User: A loop arginine of my target, the bacterial UPF0235 protein C3F10_08020, lies between the two chains of an antibody Fv. How is it held?

Target: MARLSVRVTPRASRDSVEGFDADGTLRVRVTAAPADGAANAAVTKLLARTLDLPGRDIVLVSGATARQKVFEIPVELAEARTRVDAHRNR

Starting Fv: VH: QVQLVQSGAEVKKPGASVKVSCKAFGYTFTNYMMHWVRQAPGQGLEWVGWIFPANGETNYAQKFQGRVTMTRDTSISTAYMELSRLRSDDTAVYYCAREGVDGSGLDIWGQGTMVTVSS VL: DIQMTQSPSSVSASVGDRVTIACRASESIDDDLNWYQQRPGKAPQLLIYAASYLQSGVPSRFSGSGSGTDFTLTINSLQPEDFATYYCQQGYQYPETFGGGTKLEIK

The two are predicted to dock like this:
């Protein structure tokens, strides 16, 4: 299990994973509104698709209302980075 | 009646440190990121960094790295910003500001704390 | 760092006028652009987030548009209380940065 830091941009024009910042934070964009967990659900779904992981294995552990969020994931961060890079090259 | 109330003005000499407090009212303090933004007299706004009160995680603008420390006390819903090795160009109003849900802007601002650094 | 450039630096206008203020990012920030109003001696107040979404309680005469690098704040039918300085701010990446401000003077 590893902890993935995520910075979300809500109300974006499309759902997408933008890549990692220098501090190791993954930037993501979601079309969902910043309300009532909609962004959290959208980010979880986007991460599941991007990392090729079951959604149930991606657990929000910090930042339910903050744009800086932390998820627990069942792969190490180096592997997550590899999968993000592979997804972005499609 | 969500609000942020900051500590009073400070006058400091170069080389000293200052610690500004920001007490949150009317919302769950640990649920929202807290930013610090400063404004030198007659100048624009400059981002200093943020703290996430739930876990104490911080992110600082590079120019303040090594001189700024942001902390919080969740038992009294209060955030702190300490700036060390003060110099005259640190003279500014320092604001705390709450970030809205999922990054929807800085929606609540404290009244500001004037910090004057003069010899 | 992403630089935010506002223009004009100041503008004089009459009550009832339509005023536009521009903000340009040095690289794409998608829609992650906020607008703030700061009245003299007061803290900033959020007007618009995500380029175009009006904050609760902000009058409908304010609107925002743009994406990528070029953004505009528009005030339709300028009112006396709109005398203030306006700042744009990107939240796309750290360090978050503000534009230099646009001072709106009512003549």
């Amino acid at each position: 299990m590893a902890r993935l830091s995520v910075r979300v941009t809500p109300r974006a024009s499309r759902d997408s994973v933008e890549g990692f910042d220098a501090d190791g934070t993954l930037r993501v964009r979601v079309t969902a509104a910043p309300a009532d967990g909609a962004a959290n659900a959208a980010v979880t779904k986007l991460l599941a698709r991007t990392l090729d992981l079951p959604g149930r294995d991606i657990v929000l552990v910090s930042g339910a209302t903050a744009r800086q969020k932390v998820f627990e994931i069942p792969v190490e961060l180096a592997e997550a980075r590899t999968r993000v890079d592979a997804h972005r090259n499609r | 009646q969500v609000q942020l109330v900051q500590s009073g003005a400070e006058v400091k000499k170069p080389g000293a440190s200052v610690k500004v407090s920001c007490k949150a009212f009317g919302y769950t303090f640990t649920n929202y990121m807290m930013h610090w933004v400063r404004q030198a007299p007659g100048q624009g706004l400059e981002w200093v960094g943020w703290i996430f009160p739930a876990n104490g995680e911080t992110n600082y603008a590079q120019k303040f790295q090594g001189r700024v420390t942001m902390t919080r006390d969740t038992s009294i819903s209060t955030a702190y910003m300490e700036l060390s090795r003060l110099r005259s160009d640190d003279t500014a109003v320092y604001y705390c500001a709450r970030e809205g849900v999922d990054g929807s802007g800085l929606d609540i601002w404290g009244q500001g704390t004037m910090v004057t650094v003069s010899s | 760092d992403i630089q935010m450039t506002q223009s004009p630096s100041s503008v004089s206008a009459s009550v009832g006028d339509r005023v536009t203020i521009a903000c340009r990012a040095s690289e794409s920030i998608d829609d992650d652009l906020n607008w703030y109003q700061q009245r003299p001696g007061k803290a900033p107040q959020l007007l618009i987030y995500a380029a175009s979404y009006l904050q609760s309680g902000v009058p409908s005469r304010f609107s925002g548009s743009g994406s990528g690098t070029d953004f505009t704040l528009t005030i339709n039918s300028l009112q006396p209380e709109d005398f203030a300085t306006y700042y744009c701010q990107q939240g796309y990446q750290y360090p978050e940065t503000f534009g230099g401000g646009t001072k709106l003077e009512i003549k």

Model: The structures and binding changes here come from computed assessments of predicted interfaces, not from measurements. Numbering is sequential along each chain.

That arginine, target R67, forms a salt bridge with VL D32, hydrogen bonds to the VL G91 backbone and rests against VH E99. Around it, VL meets target R7, R11, R27 and R29, while VH covers target P34 and the stretch from S62 to K69. This Fv is the initial reference, and any candidate that outranks the reference replaces it.

User: What does VH G100→P do?

Model: Predicted binding is reduced, so glycine stays. This CDR-H3 residue only grazes target T65, yet with proline the Fv cannot be placed reliably on the target. The loop may need a backbone shape that proline cannot adopt.

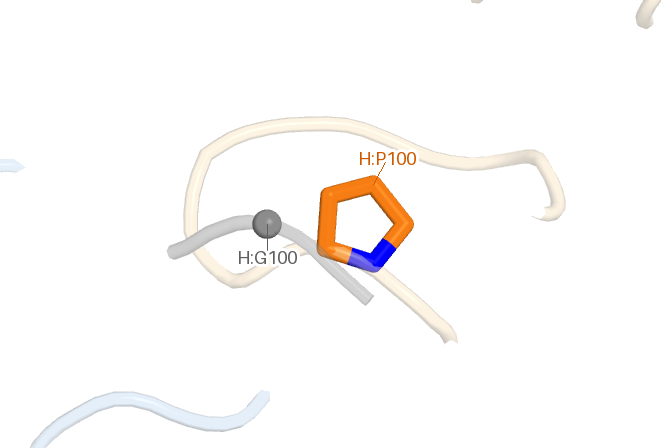
VH G100→P, with the old residue gray and the new orange; target residues, otherwise blue, are too distant to appear. Dashes in these pictures mark polar contacts in a single prediction; only those that persist from model to model count as bonds in the text.

User: And its neighbor, VH E99→D?

Model: This candidate is a better predicted binder and becomes the reference. The shorter aspartate gives up most of the packing against target R67, but the VH G103 backbone gains a hydrogen bond to that arginine. Possibly the smaller acid lets CDR-H3 settle differently around it.

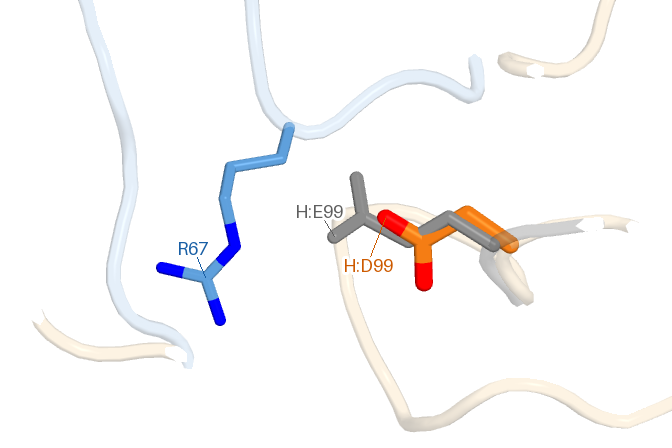
VH E99→D beside target R67.

User: How does VH F52→N fare?

Model: The modelled interface deteriorates, and F52 is kept. Its ring, in CDR-H2, lies against target G63 and A66, whereas asparagine leaves the binding arrangement uncertain. Such small target residues probably expose a flat surface that suits a broad ring more than a short amide.

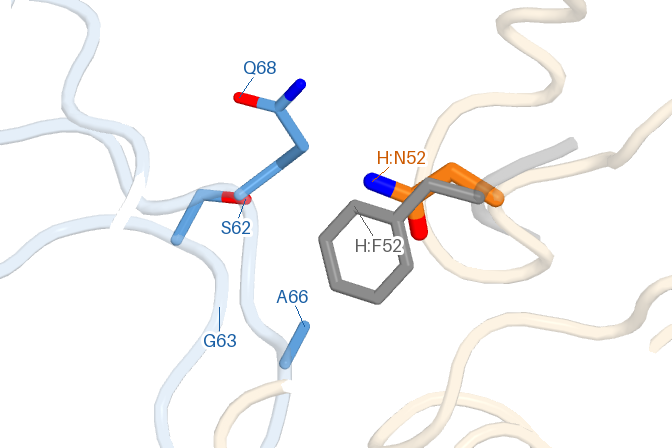
VH F52→N with target S62, G63, A66 and Q68.

User: What about VH A54→E together with VH D99→E?

Model: Predicted binding is improved, and both mutations enter the reference. In CDR-H2, alanine has no lasting contact, while E54 hydrogen bonds to target S62. The restored E99 packs against target R67 and now forms a salt bridge with it, though the VH G103 bond disappears. Since this candidate differs from the starting Fv only at VH 54, that glutamate is the likelier source of the gain.

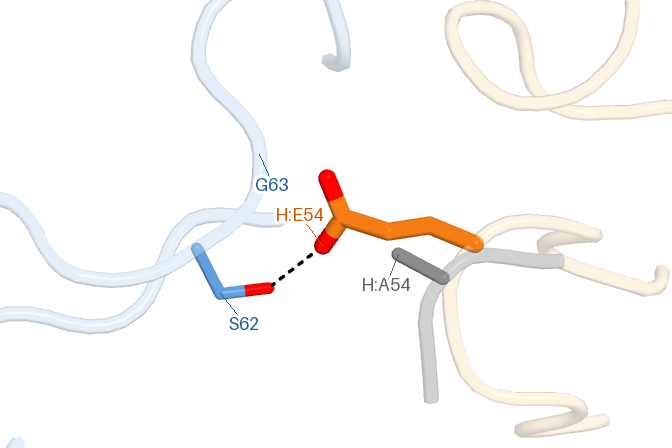
VH A54→E near target S62 and G63.

User: What happens with VH S104→T?

Model: Predicted binding is essentially unchanged, so the reference keeps serine. Either side chain at this CDR-H3 position rests on target P34. Framework residue VL Y49 loses its packing against target R11 and P34, without evident cost here.

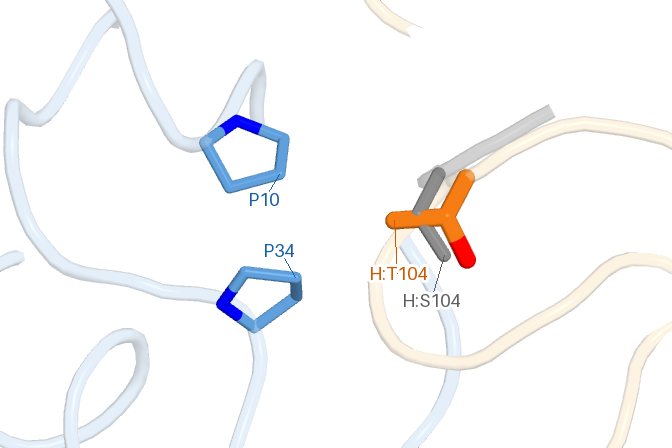
VH S104→T with target P10 and P34.

User: And VH E54→Y?

Model: It gives a poorer predicted binder, and glutamate stays. Tyrosine lies against target S62 but does not hydrogen bond to it. Elsewhere, VL Y49 stops packing against target R11, and VL Y92 loses its bond to target R27. The ring apparently cannot make up for these losses.

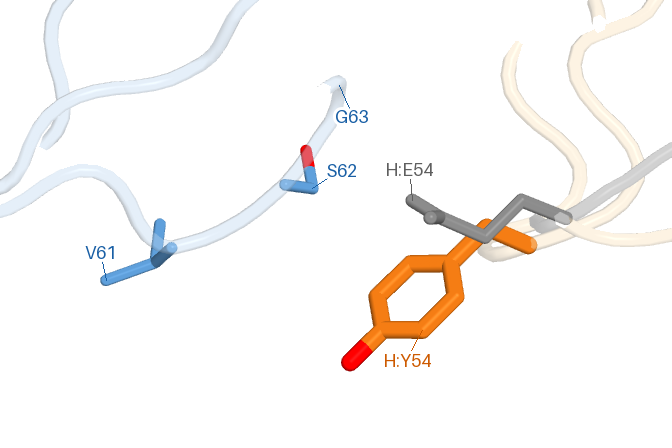
VH E54→Y alongside target V61, S62 and G63.

User: What does VL Y92→W do?

Model: The modelled interface improves greatly, making this the reference. Tyrosine in this CDR-L3 position packs against and hydrogen bonds to target R27 alone. Tryptophan spreads across target T9, E18, R27 and R29, and bonds to R27 through its backbone. VL D30 also gains hydrogen bonds to the side chain and backbone of target S13. The larger ring plausibly suits the shelf formed by these strand residues, whose long charged side chains also offer hydrocarbon surface.

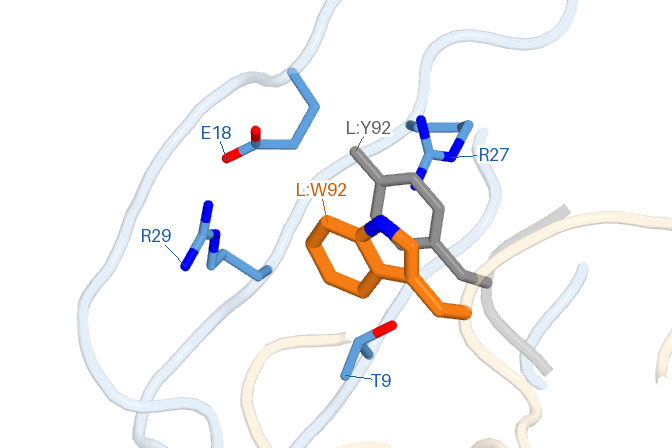
VL Y92→W among target T9, E18, R27 and R29.

User: How does VH S104→T fare on this reference?

Model: Here it is computed to be unfavorable and is left out. Contact with target P34 persists, and VH E54 and N55 gain hydrogen bonds to target G63 and S62, respectively. However, VL Y49 again loses both packing contacts, and VL D30 loses its bond to the target S13 backbone. Threonine's extra methyl may disturb how VL sits in this setting.

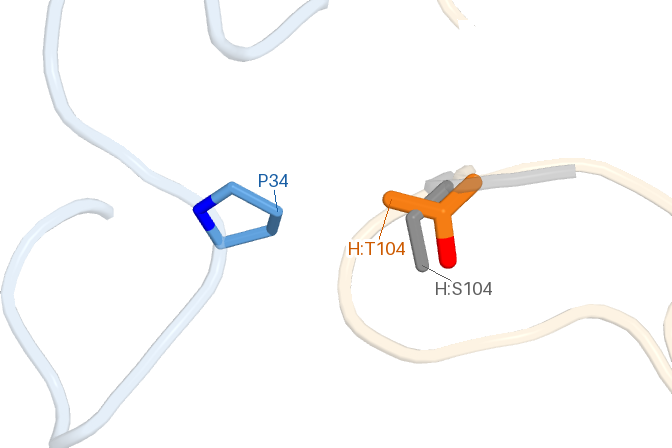
VH S104→T next to target P34.

User: What about VL G91→S?

Model: Predicted binding is reduced, so glycine remains in CDR-L3. Serine keeps the backbone hydrogen bonds to target R7 and R67 and even adds a side-chain bond to R67. The contacts do not explain the result.

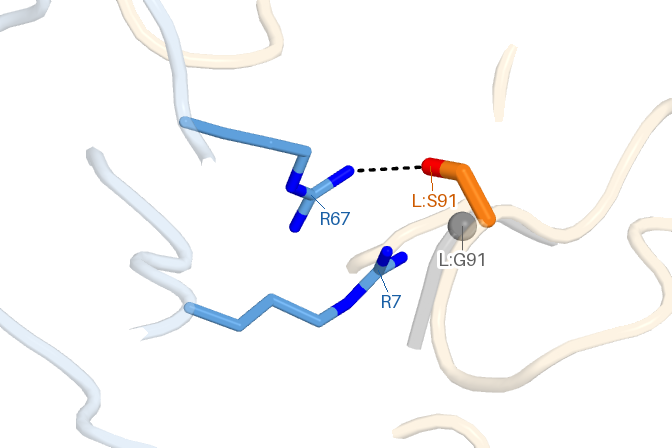
VL G91→S with target R7 and R67.

User: And VH E54→Y with VL W92 present?

Model: This candidate is a far poorer predicted binder, and E54 is retained. Tyrosine preserves packing against target S62, which VH F52 now touches too, but again forfeits the hydrogen bond. The salt bridge from VH E99 to target R67 also goes, as do both bonds from VL D30 to target S13. Losses on both chains suggest that the bulky ring shifts the whole Fv.

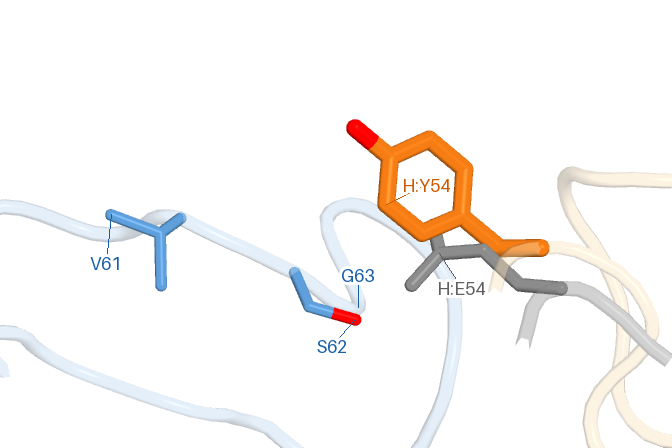
VH E54→Y near target V61, S62 and G63.

User: What comes of VL D31→L?

Model: The mutation is computed to be favorable and joins the reference. Aspartate in this CDR-L1 position only brushes target R11, A12 and S13, with no salt bridge to the arginine. Leucine settles against A12 and S13, so nonpolar packing seems more useful here than an unpaired charge.

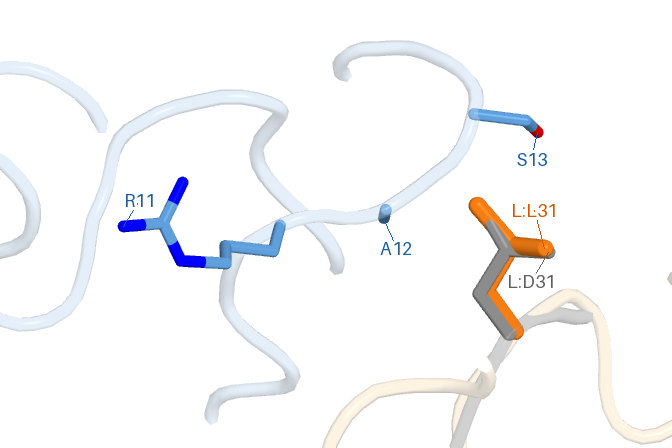
VL D31→L beside target R11, A12 and S13.

User: What does VH E99→D do in this setting?

Model: Predicted binding is about the same, so glutamate stays. Aspartate gives up the salt bridge and most contact with target R67, while VH M33 gains packing and VH G103 a backbone bond to that arginine. These changes appear to cancel, so the earlier advantage of aspartate depends on its surroundings.

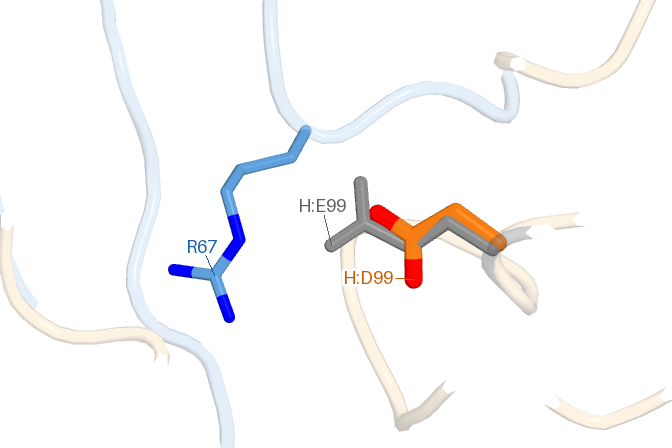
VH E99→D with target R67.

User: How about VH S104→A?

Model: The modelled interface neither improves nor deteriorates, and serine is kept. Alanine still rests on target P34, suggesting that the hydroxyl contributes little.

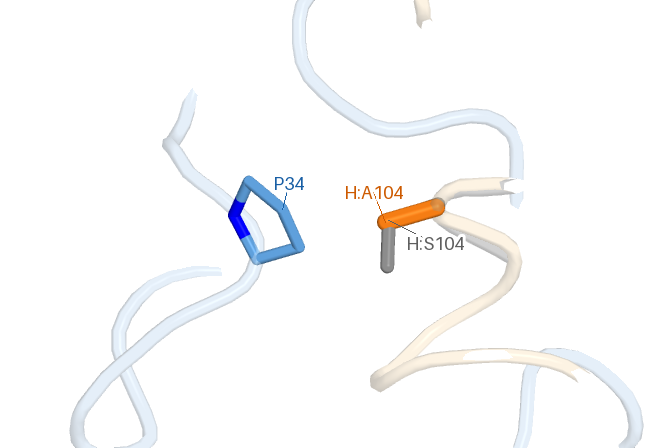
VH S104→A beside target P34.

User: And VH S104→G?

Model: Predicted binding is reduced, leaving the reference as it is. Glycine has no stable contact with target P34, and VL Y49 loses that proline too. Compared with alanine, this suggests that one side-chain carbon matters, whether for packing or for restraining the loop.

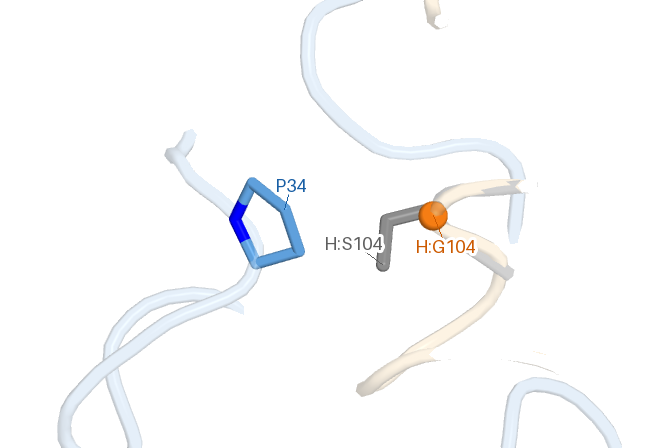
VH S104→G near target P34.

User: What happens with VH N31→D?

Model: It is computed to be roughly neutral, and asparagine stays. This CDR-H1 residue bonds to target T65 through its backbone, which either amino acid can do. VL W92 loses its backbone bond to target R27 without a clear penalty.

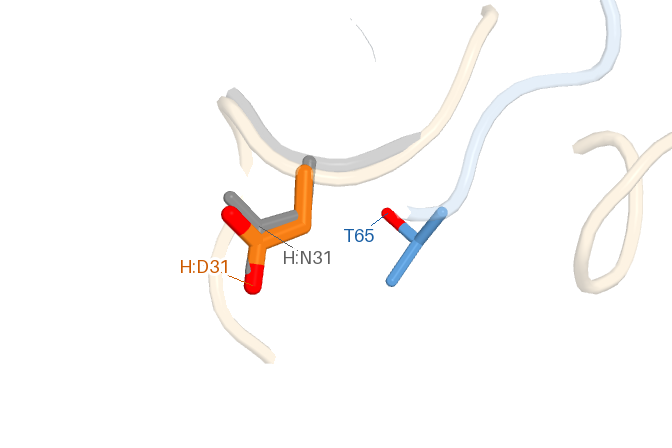
VH N31→D with target T65.

User: Which candidate ranks highest overall?

Model: The one carrying VH A54→E, VL Y92→W and VL D31→L. It is a far better predicted binder than the starting Fv, with a confidently modelled interface.

Its sequence: VH: QVQLVQSGAEVKKPGASVKVSCKAFGYTFTNYMMHWVRQAPGQGLEWVGWIFPENGETNYAQKFQGRVTMTRDTSISTAYMELSRLRSDDTAVYYCAREGVDGSGLDIWGQGTMVTVSS VL: DIQMTQSPSSVSASVGDRVTIACRASESIDLDLNWYQQRPGKAPQLLIYAASYLQSGVPSRFSGSGSGTDFTLTINSLQPEDFATYYCQQGWQYPETFGGGTKLEIK

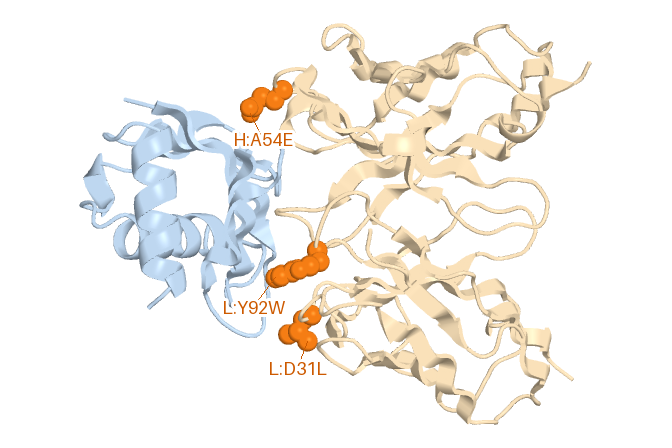
The whole complex, with the target pale blue, the Fv pale orange and side chains that differ from the start as orange spheres.

User: What does this target want from a binder?

Model: The predictions favor tryptophan at VL 92 over the target's strand residues, the largest single gain. They also favor leucine at VL 31 against target A12 and S13, a hydrogen-bonding glutamate at VH 54 for target S62, and an aromatic ring at VH 52 over target G63 and A66.

Acids meet the target's basic residues: VL D32 and VH E99 pair with R67, VL D30 with R29, VL E96 with R7, and VH D102 with K69. Of these, only VH 99 is varied, and either acid serves there. VL Y49, Y53 and Y94 add aromatic contacts with target arginines.

The predictions prefer a small side chain, serine or alanine, at VH 104 against target P34. They argue against glycine there and, depending on context, threonine. They also disfavor proline at VH 100, asparagine at VH 52, tyrosine at VH 54 and serine in place of VL G91.